# Side-chain substitutions in a minibinder against a Pleosporales protein

The target is a Polyketide-cyc2 domain containing protein from Pleosporales.

Target sequence: MPVSASIEIAAPPEAVRAKFLDFSSLPTYHKSFFGSITPINDNLNPDSKLRVVLNAAGQIMEPVIIENTPACFAWRGSIPLLFTGAHYFRFEKSQTLSGGTHFVQEEVFGGALGFLMGENVVARQIGFAEKTVKGWTGFNADFKDACEK

Starting binder sequence: RMIFPREFESPEILDAFIDQAEKASKLSMYDDALKEVFGEMADGLRTDASRFVIRVNGLTFEVHKGRTSVTIYIDN

All structures and changes in binding described here are computed predictions, and none has been measured.

## 1. Mutant L59W

L59W makes predicted binding weaker. Leu59, in the binder's third strand, rests against target Val122, Gln125 and Ile126. With tryptophan, the complex cannot be modelled reliably, so crowding by the large ring is only a possible cause. The starting design remains the running best.

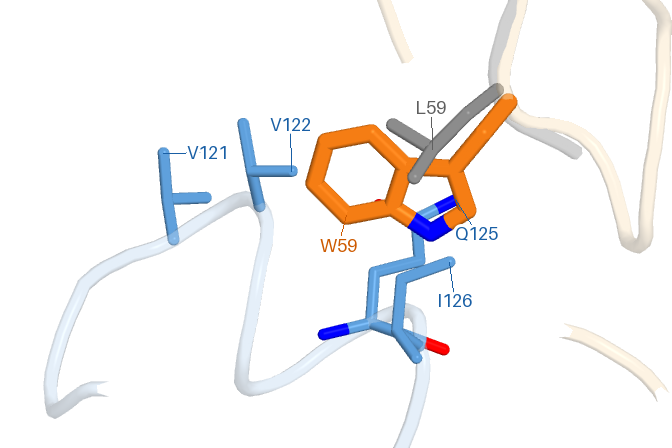
L59W overlaid on the earlier pose, with the old side chain gray, the new one orange, and target Val121, Val122, Gln125 and Ile126 blue. Each close-up shows one of several predicted models, with close polar atoms joined by dashes; some don't hold up in repeat predictions, and the text doesn't count them.

## 2. Mutant D31N

With D31N, the binder is predicted to bind more strongly than the running best. Asp31, in a binder loop, only grazes target Ile126, Gly127, Phe128 and Lys131. Asn31 hydrogen-bonds to the backbone of Ile126 and lies against Phe128. Unlike a carboxylate, its amide can donate a hydrogen bond to a backbone carbonyl, which probably explains the gain. D31N is carried forward.

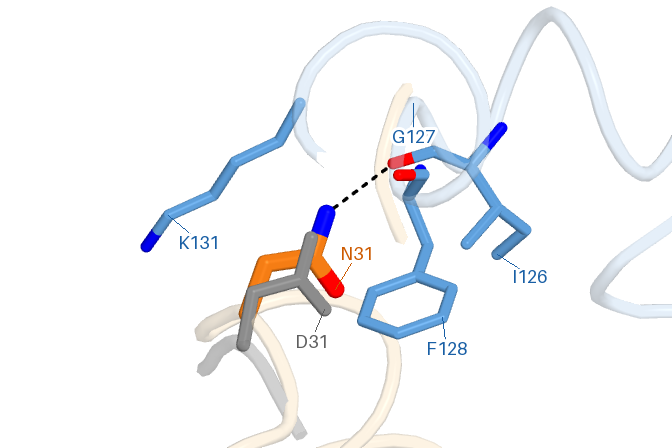
D31N beside target Ile126, Gly127, Phe128 and Lys131.

## 3. Mutant I72Y

The predicted verdict on I72Y is strongly detrimental. Ile72, in the binder's fourth strand, contacts target Phe115. Tyrosine may be too long for this spot, although the mutant yields no dependable structure in which to check. Ile72 stays.

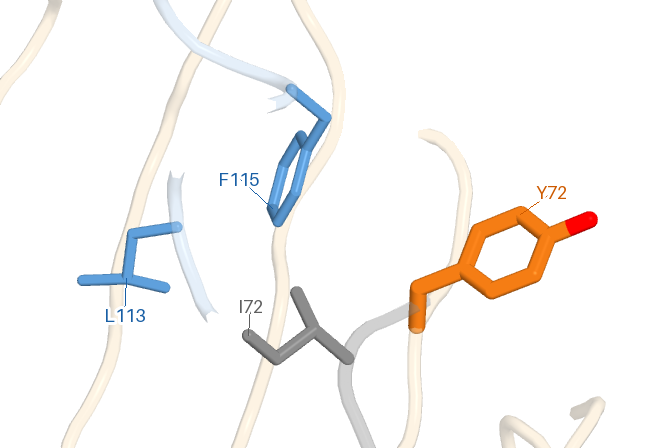
I72Y overlaid on the earlier pose, near target Leu113 and Phe115.

## 4. Mutant L59S

L59S weakens binding in the prediction and leaves the binder's placement uncertain. A small, polar serine is unlikely to replace leucine's contacts with target Val122, Gln125 and Ile126. Since tryptophan also loses, this strand position seems to suit a medium-sized hydrophobic side chain. Leu59 is retained.

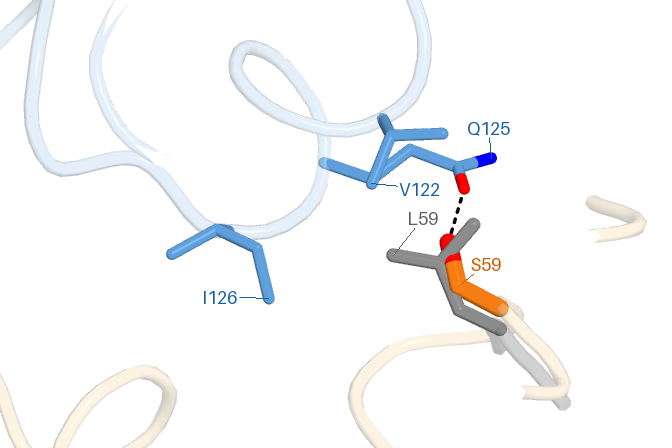
L59S with target Val122, Gln125 and Ile126.

## 5. Mutant F38W

The F38W binder is expected to bind far more weakly than the running best. Phe38, in the binder's second helix, sits against target Phe83 and Leu113. No trustworthy arrangement emerges with tryptophan, whose double ring may exceed the available space. The substitution is dropped.

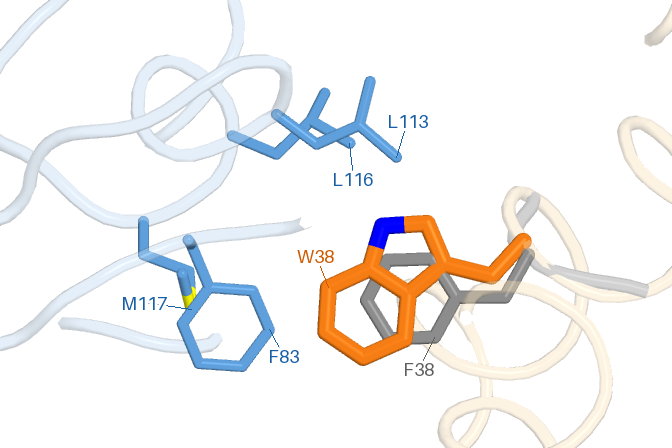
F38W among target Phe83, Leu113, Leu116 and Met117.

## 6. Mutant F38L

F38L is computed to be highly beneficial. Binder Leu38 keeps the contact with target Phe83 but gives up the one with Leu113, so the contacts alone do not explain the gain. The order of leucine, then phenylalanine, then tryptophan suggests that less bulk lets the helix settle more comfortably. F38L joins D31N in the running best.

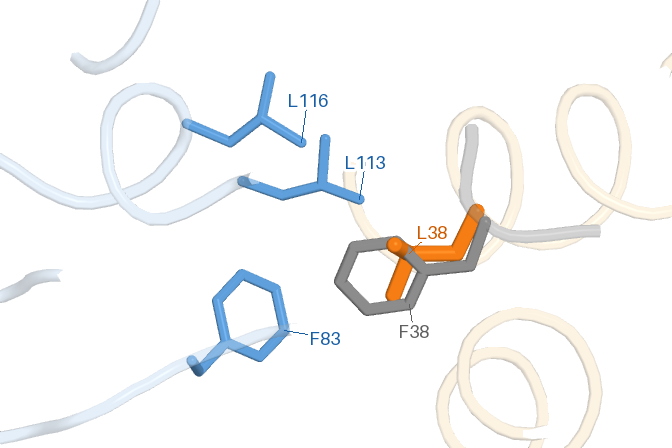
F38L with target Phe83, Leu113 and Leu116.

## 7. Mutant N31A

N31A makes modelled binding much weaker. Alanine loses both the hydrogen bond to target Ile126 and the packing against Phe128. Binder Leu34 also parts from target Phe128, and binder Leu59 from target Ile126, suggesting that the asparagine steadies the surrounding interface. A new hydrogen bond from binder Gln20 to the backbone of target Pro80 does not compensate. Asn31 stays.

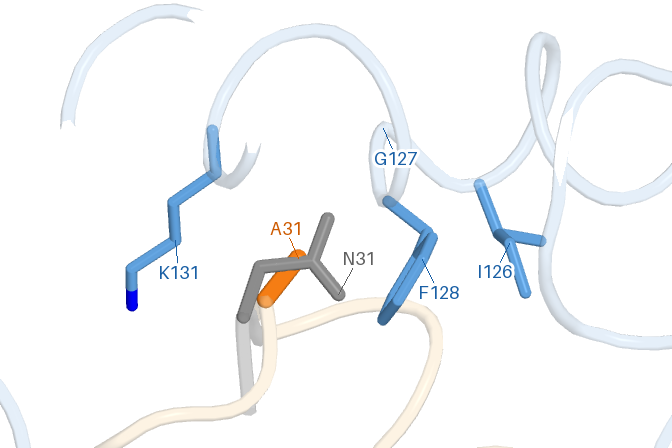
N31A near target Ile126, Gly127, Phe128 and Lys131.

## 8. Mutant N31D

With N31D, predicted binding falls far below that of the running best. Aspartate trades asparagine's contacts for a hydrogen bond to the backbone of target Phe128 and packing against Lys131, while binder Gln20 again bonds to target Pro80. These interactions appear to be worth less than the amide's bond to target Ile126, and Asn31 is kept.

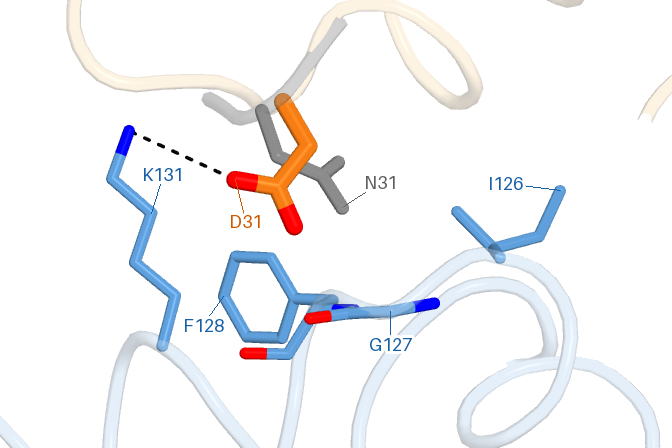
N31D with target Ile126, Gly127, Phe128 and Lys131.

## 9. Mutant F4W

The computed verdict on F4W is detrimental. Either ring, projecting from the binder's first strand, meets target Phe115. With tryptophan, however, binder Ile72 loses that same partner, although binder Phe61 gains target Val122. The larger ring may disturb its neighbor's packing. F4W is set aside.

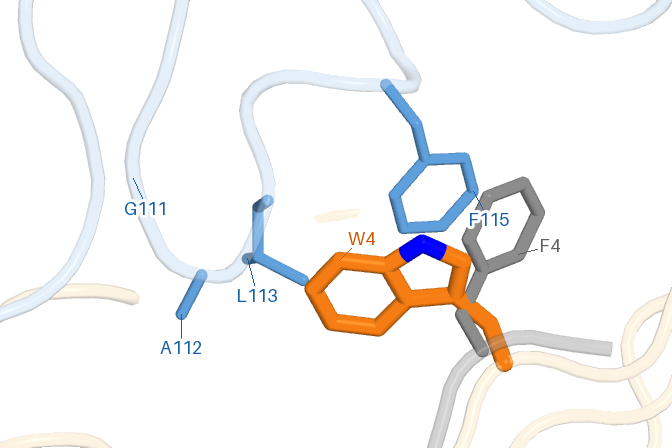
F4W beside target Gly111, Ala112, Leu113 and Phe115.

## 10. Mutant F4V/S28P

Together, F4V and S28P make predicted binding stronger. Binder Val4 still reaches target Phe115. In the binder loop, Pro28 exchanges serine's hydrogen bond to the backbone of target Ala57 for packing against Ala57 and Gln59. Binder Met2 also gains target Phe115 and Asn120, and binder Phe61 gains target Val122.

Valine suits a strand and proline can stiffen a loop, but neither substitution is tested alone, so neither can take the credit. Both are carried forward.

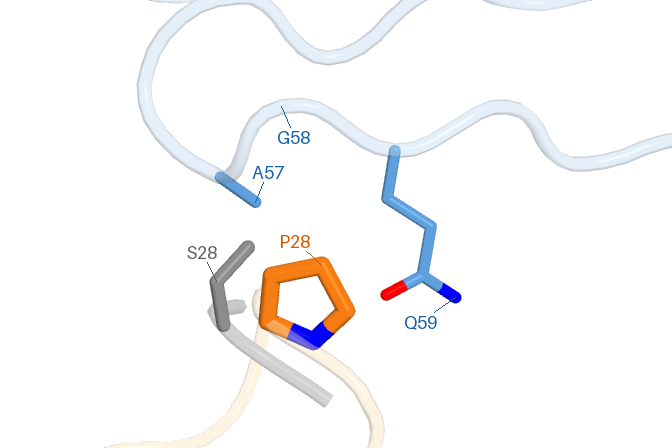
S28P beside target Ala57, Gly58 and Gln59.

## 11. Mutant A24L

The A24L binder is modelled as binding much more weakly than the running best. Ala24, in the binder's first helix, scarcely reaches target Ile79 and Leu82, whereas leucine engages both and Phe83 too. New contacts form elsewhere, but binder Ile13 loses target Leu81, and binder Leu27 and Met29 lose, respectively, their packing and hydrogen bond with target Gln59. The added bulk may shift an already close fit. Ala24 stays.

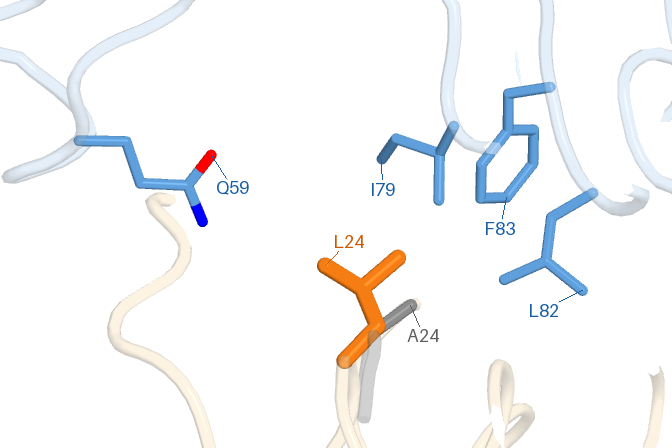
A24L among target Gln59, Ile79, Leu82 and Phe83.

## 12. Mutant M29V

M29V is predicted to be inconsequential. This binder loop residue keeps its packing and backbone hydrogen bond with target Gln59, and valine adds a contact with target Ala57. A bond made through the main chain can survive a change of side chain, which may explain the tolerance. The running best keeps Met29.

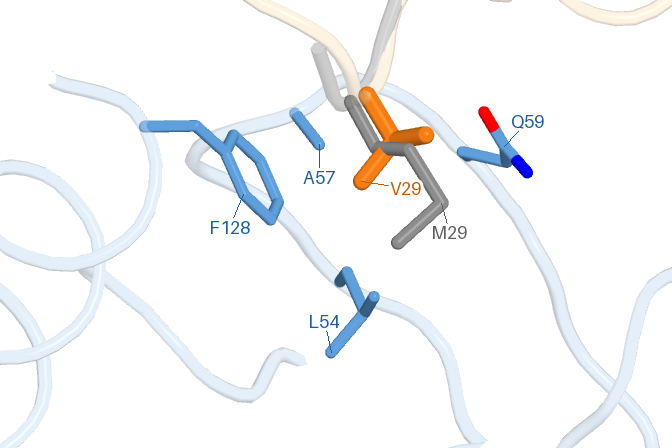
M29V with target Leu54, Ala57, Gln59 and Phe128.

## 13. Mutant N31D with Val4 and Pro28

N31D, now in a binder carrying Val4 and Pro28, makes computed binding weaker. Aspartate forms a salt bridge with target Lys131 but loses the bond to Ile126 and the contact with Phe128. Other binder contacts with target Gln59 and Val122 also lapse. Charge pairing seems a poor replacement for the amide here, and Asn31 remains.

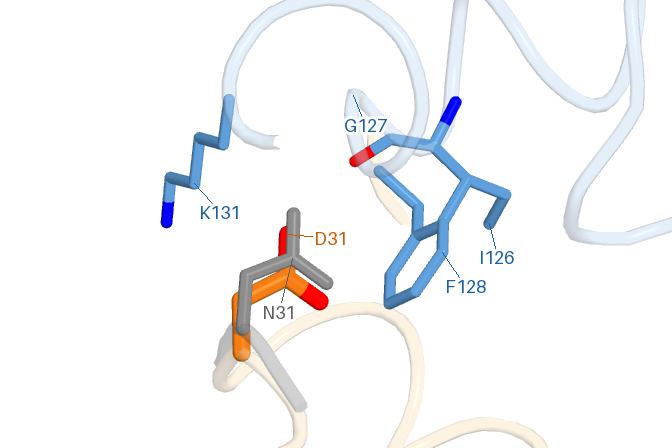
N31D alongside target Ile126, Gly127, Phe128 and Lys131.

## 14. Mutant Y30F/F61V

With Y30F and F61V, the binder is expected to bind about as strongly as the running best. In the binder loop, Phe30 keeps tyrosine's contacts with target Ile79, Phe83, Met117 and Phe128, suggesting that the ring matters more than the hydroxyl. Val61, in the binder's third strand, loses phenylalanine's hold on target Leu116 and Val122. Contacts elsewhere come and go, and opposing effects could be cancelling. Neither substitution is kept.

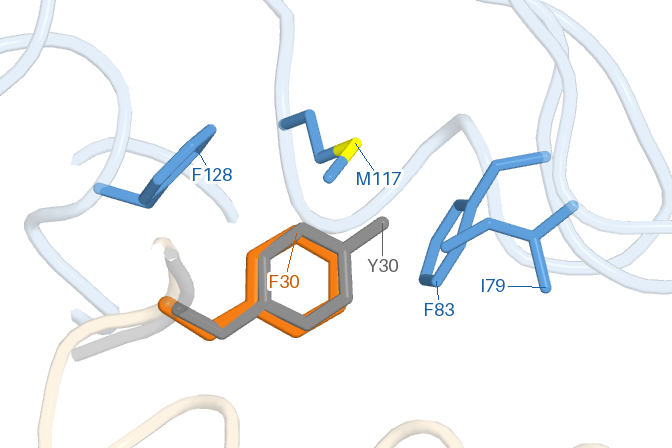
Y30F among target Ile79, Phe83, Met117 and Phe128.

## 15. Mutant V4M

The modelled effect of V4M is negligible. Methionine touches target Phe115 as valine does, and binder Met41 gains target Leu113. A flexible chain may fit this strand position more easily than the rigid tryptophan ring. Val4 is retained.

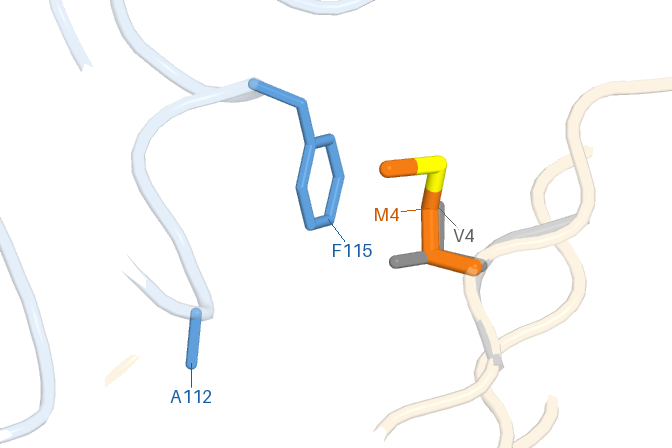
V4M beside target Ala112 and Phe115.

## 16. Mutant N57R

N57R leaves predicted binding about the same. This binder loop residue keeps the hydrogen bond from its own backbone to target Gln125, while its side-chain bond moves from the backbone of Gln125 to that of Ile126. The exchange appears roughly even, despite some loss of contact with target Gln59 elsewhere. Asn57 stays.

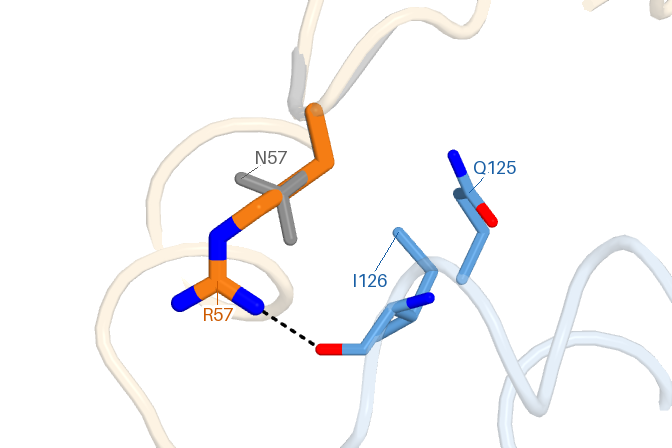
N57R with target Gln125 and Ile126.

## 17. Mutant N76T

The N76T binder roughly matches the running best in computed affinity. At the binder's C terminus, a hydrogen bond to target Gln125 gives way to packing against target Val121. Chain ends are often mobile, so either contact may contribute little. N76T is not adopted.

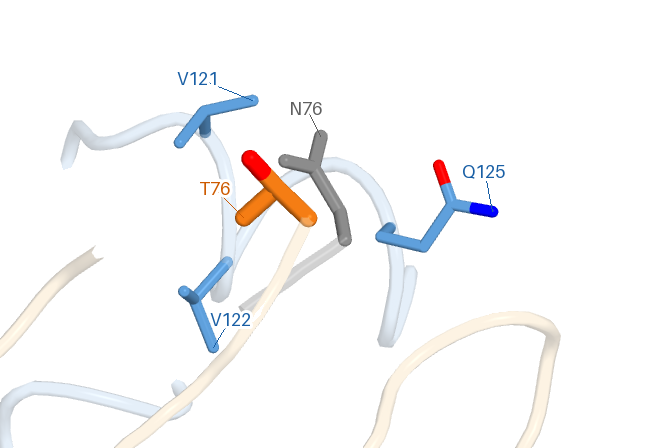
N76T near target Val121, Val122 and Gln125.

## 18. Mutant L34F

The prediction for L34F is strongly detrimental. Leu34, in the binder's second helix, nestles against target Leu116, Ile126 and Phe128, and phenylalanine adds Phe83 and Met117. Yet binder Asn31 loses target Phe128, binder Ile13 loses target Leu81, and binder Met29 loses its bond to target Gln59. The ring seems to gain contacts at the expense of the wider fit. Leu34 stays.

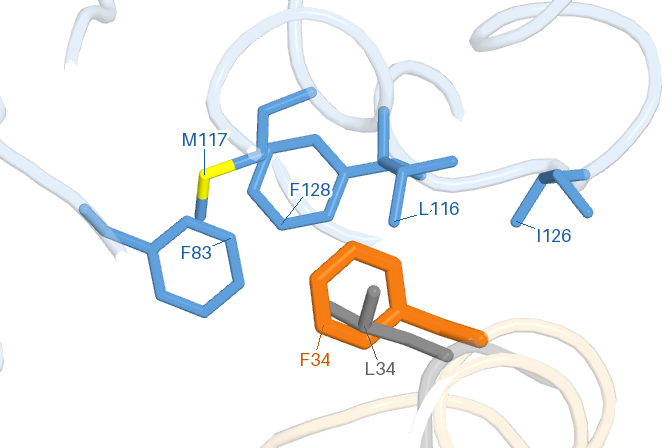
L34F among target Phe83, Leu116, Met117, Ile126 and Phe128.

## 19. Mutant L34Q

L34Q makes predicted binding far weaker. The binder adopts a different pose, in which Gln34 hydrogen-bonds to the backbone of target Leu81 and touches Leu81 and Ala112. Burying a polar amide in leucine's hydrophobic site is probably costly, so this position appears sensitive to polarity as well as size. L34Q is rejected.

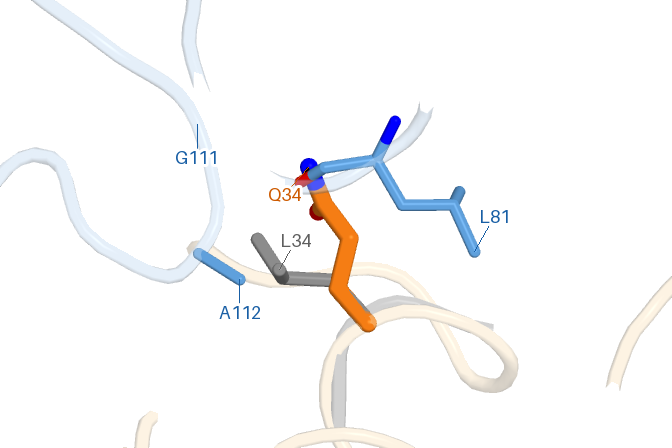
L34Q with the old binder overlaid on the new pose, near target Leu81, Gly111 and Ala112.

## The resulting design

The best design overall carries F4V, S28P, D31N and F38L. It is predicted to bind far more strongly than the start, and its interface is modelled with confidence.

Final binder sequence: RMIVPREFESPEILDAFIDQAEKASKLPMYNDALKEVLGEMADGLRTDASRFVIRVNGLTFEVHKGRTSVTIYIDN

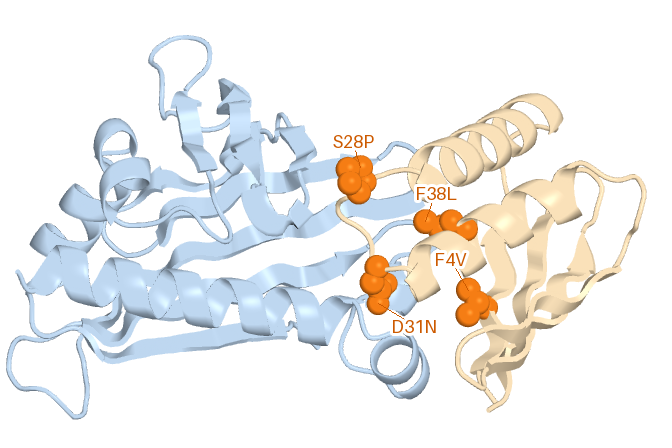
The final complex, with the target pale blue, the binder pale orange, and side chains that differ from the start as orange spheres.

## What this target wants from a binder

The predictions favor a largely hydrophobic face with carefully sized side chains. Leucine does best among the residues tried at binder positions 34, 38 and 59, which together cover target Phe83, Leu116, Val122, Ile126 and Phe128. Binder Phe17 covers target Leu81 and Leu82, though it is never varied, and an aromatic ring at position 30 spans target Ile79, Phe83, Met117 and Phe128. Around target Phe115, the favored designs have isoleucine at 72 and valine or methionine at 4.

The clearest polar preference is asparagine at binder position 31, bonded to the backbone of target Ile126. Proline at 28 is supported as part of a pair with F4V, while positions 29, 57 and 76 tolerate the alternatives tried.

The predictions argue against extra bulk at 24, 34, 38 and 72, tryptophan at 4 or 59, polar residues at 34 or 59, and alanine or aspartate at 31. They favor preserving the fit of the whole interface over adding contacts at any one residue.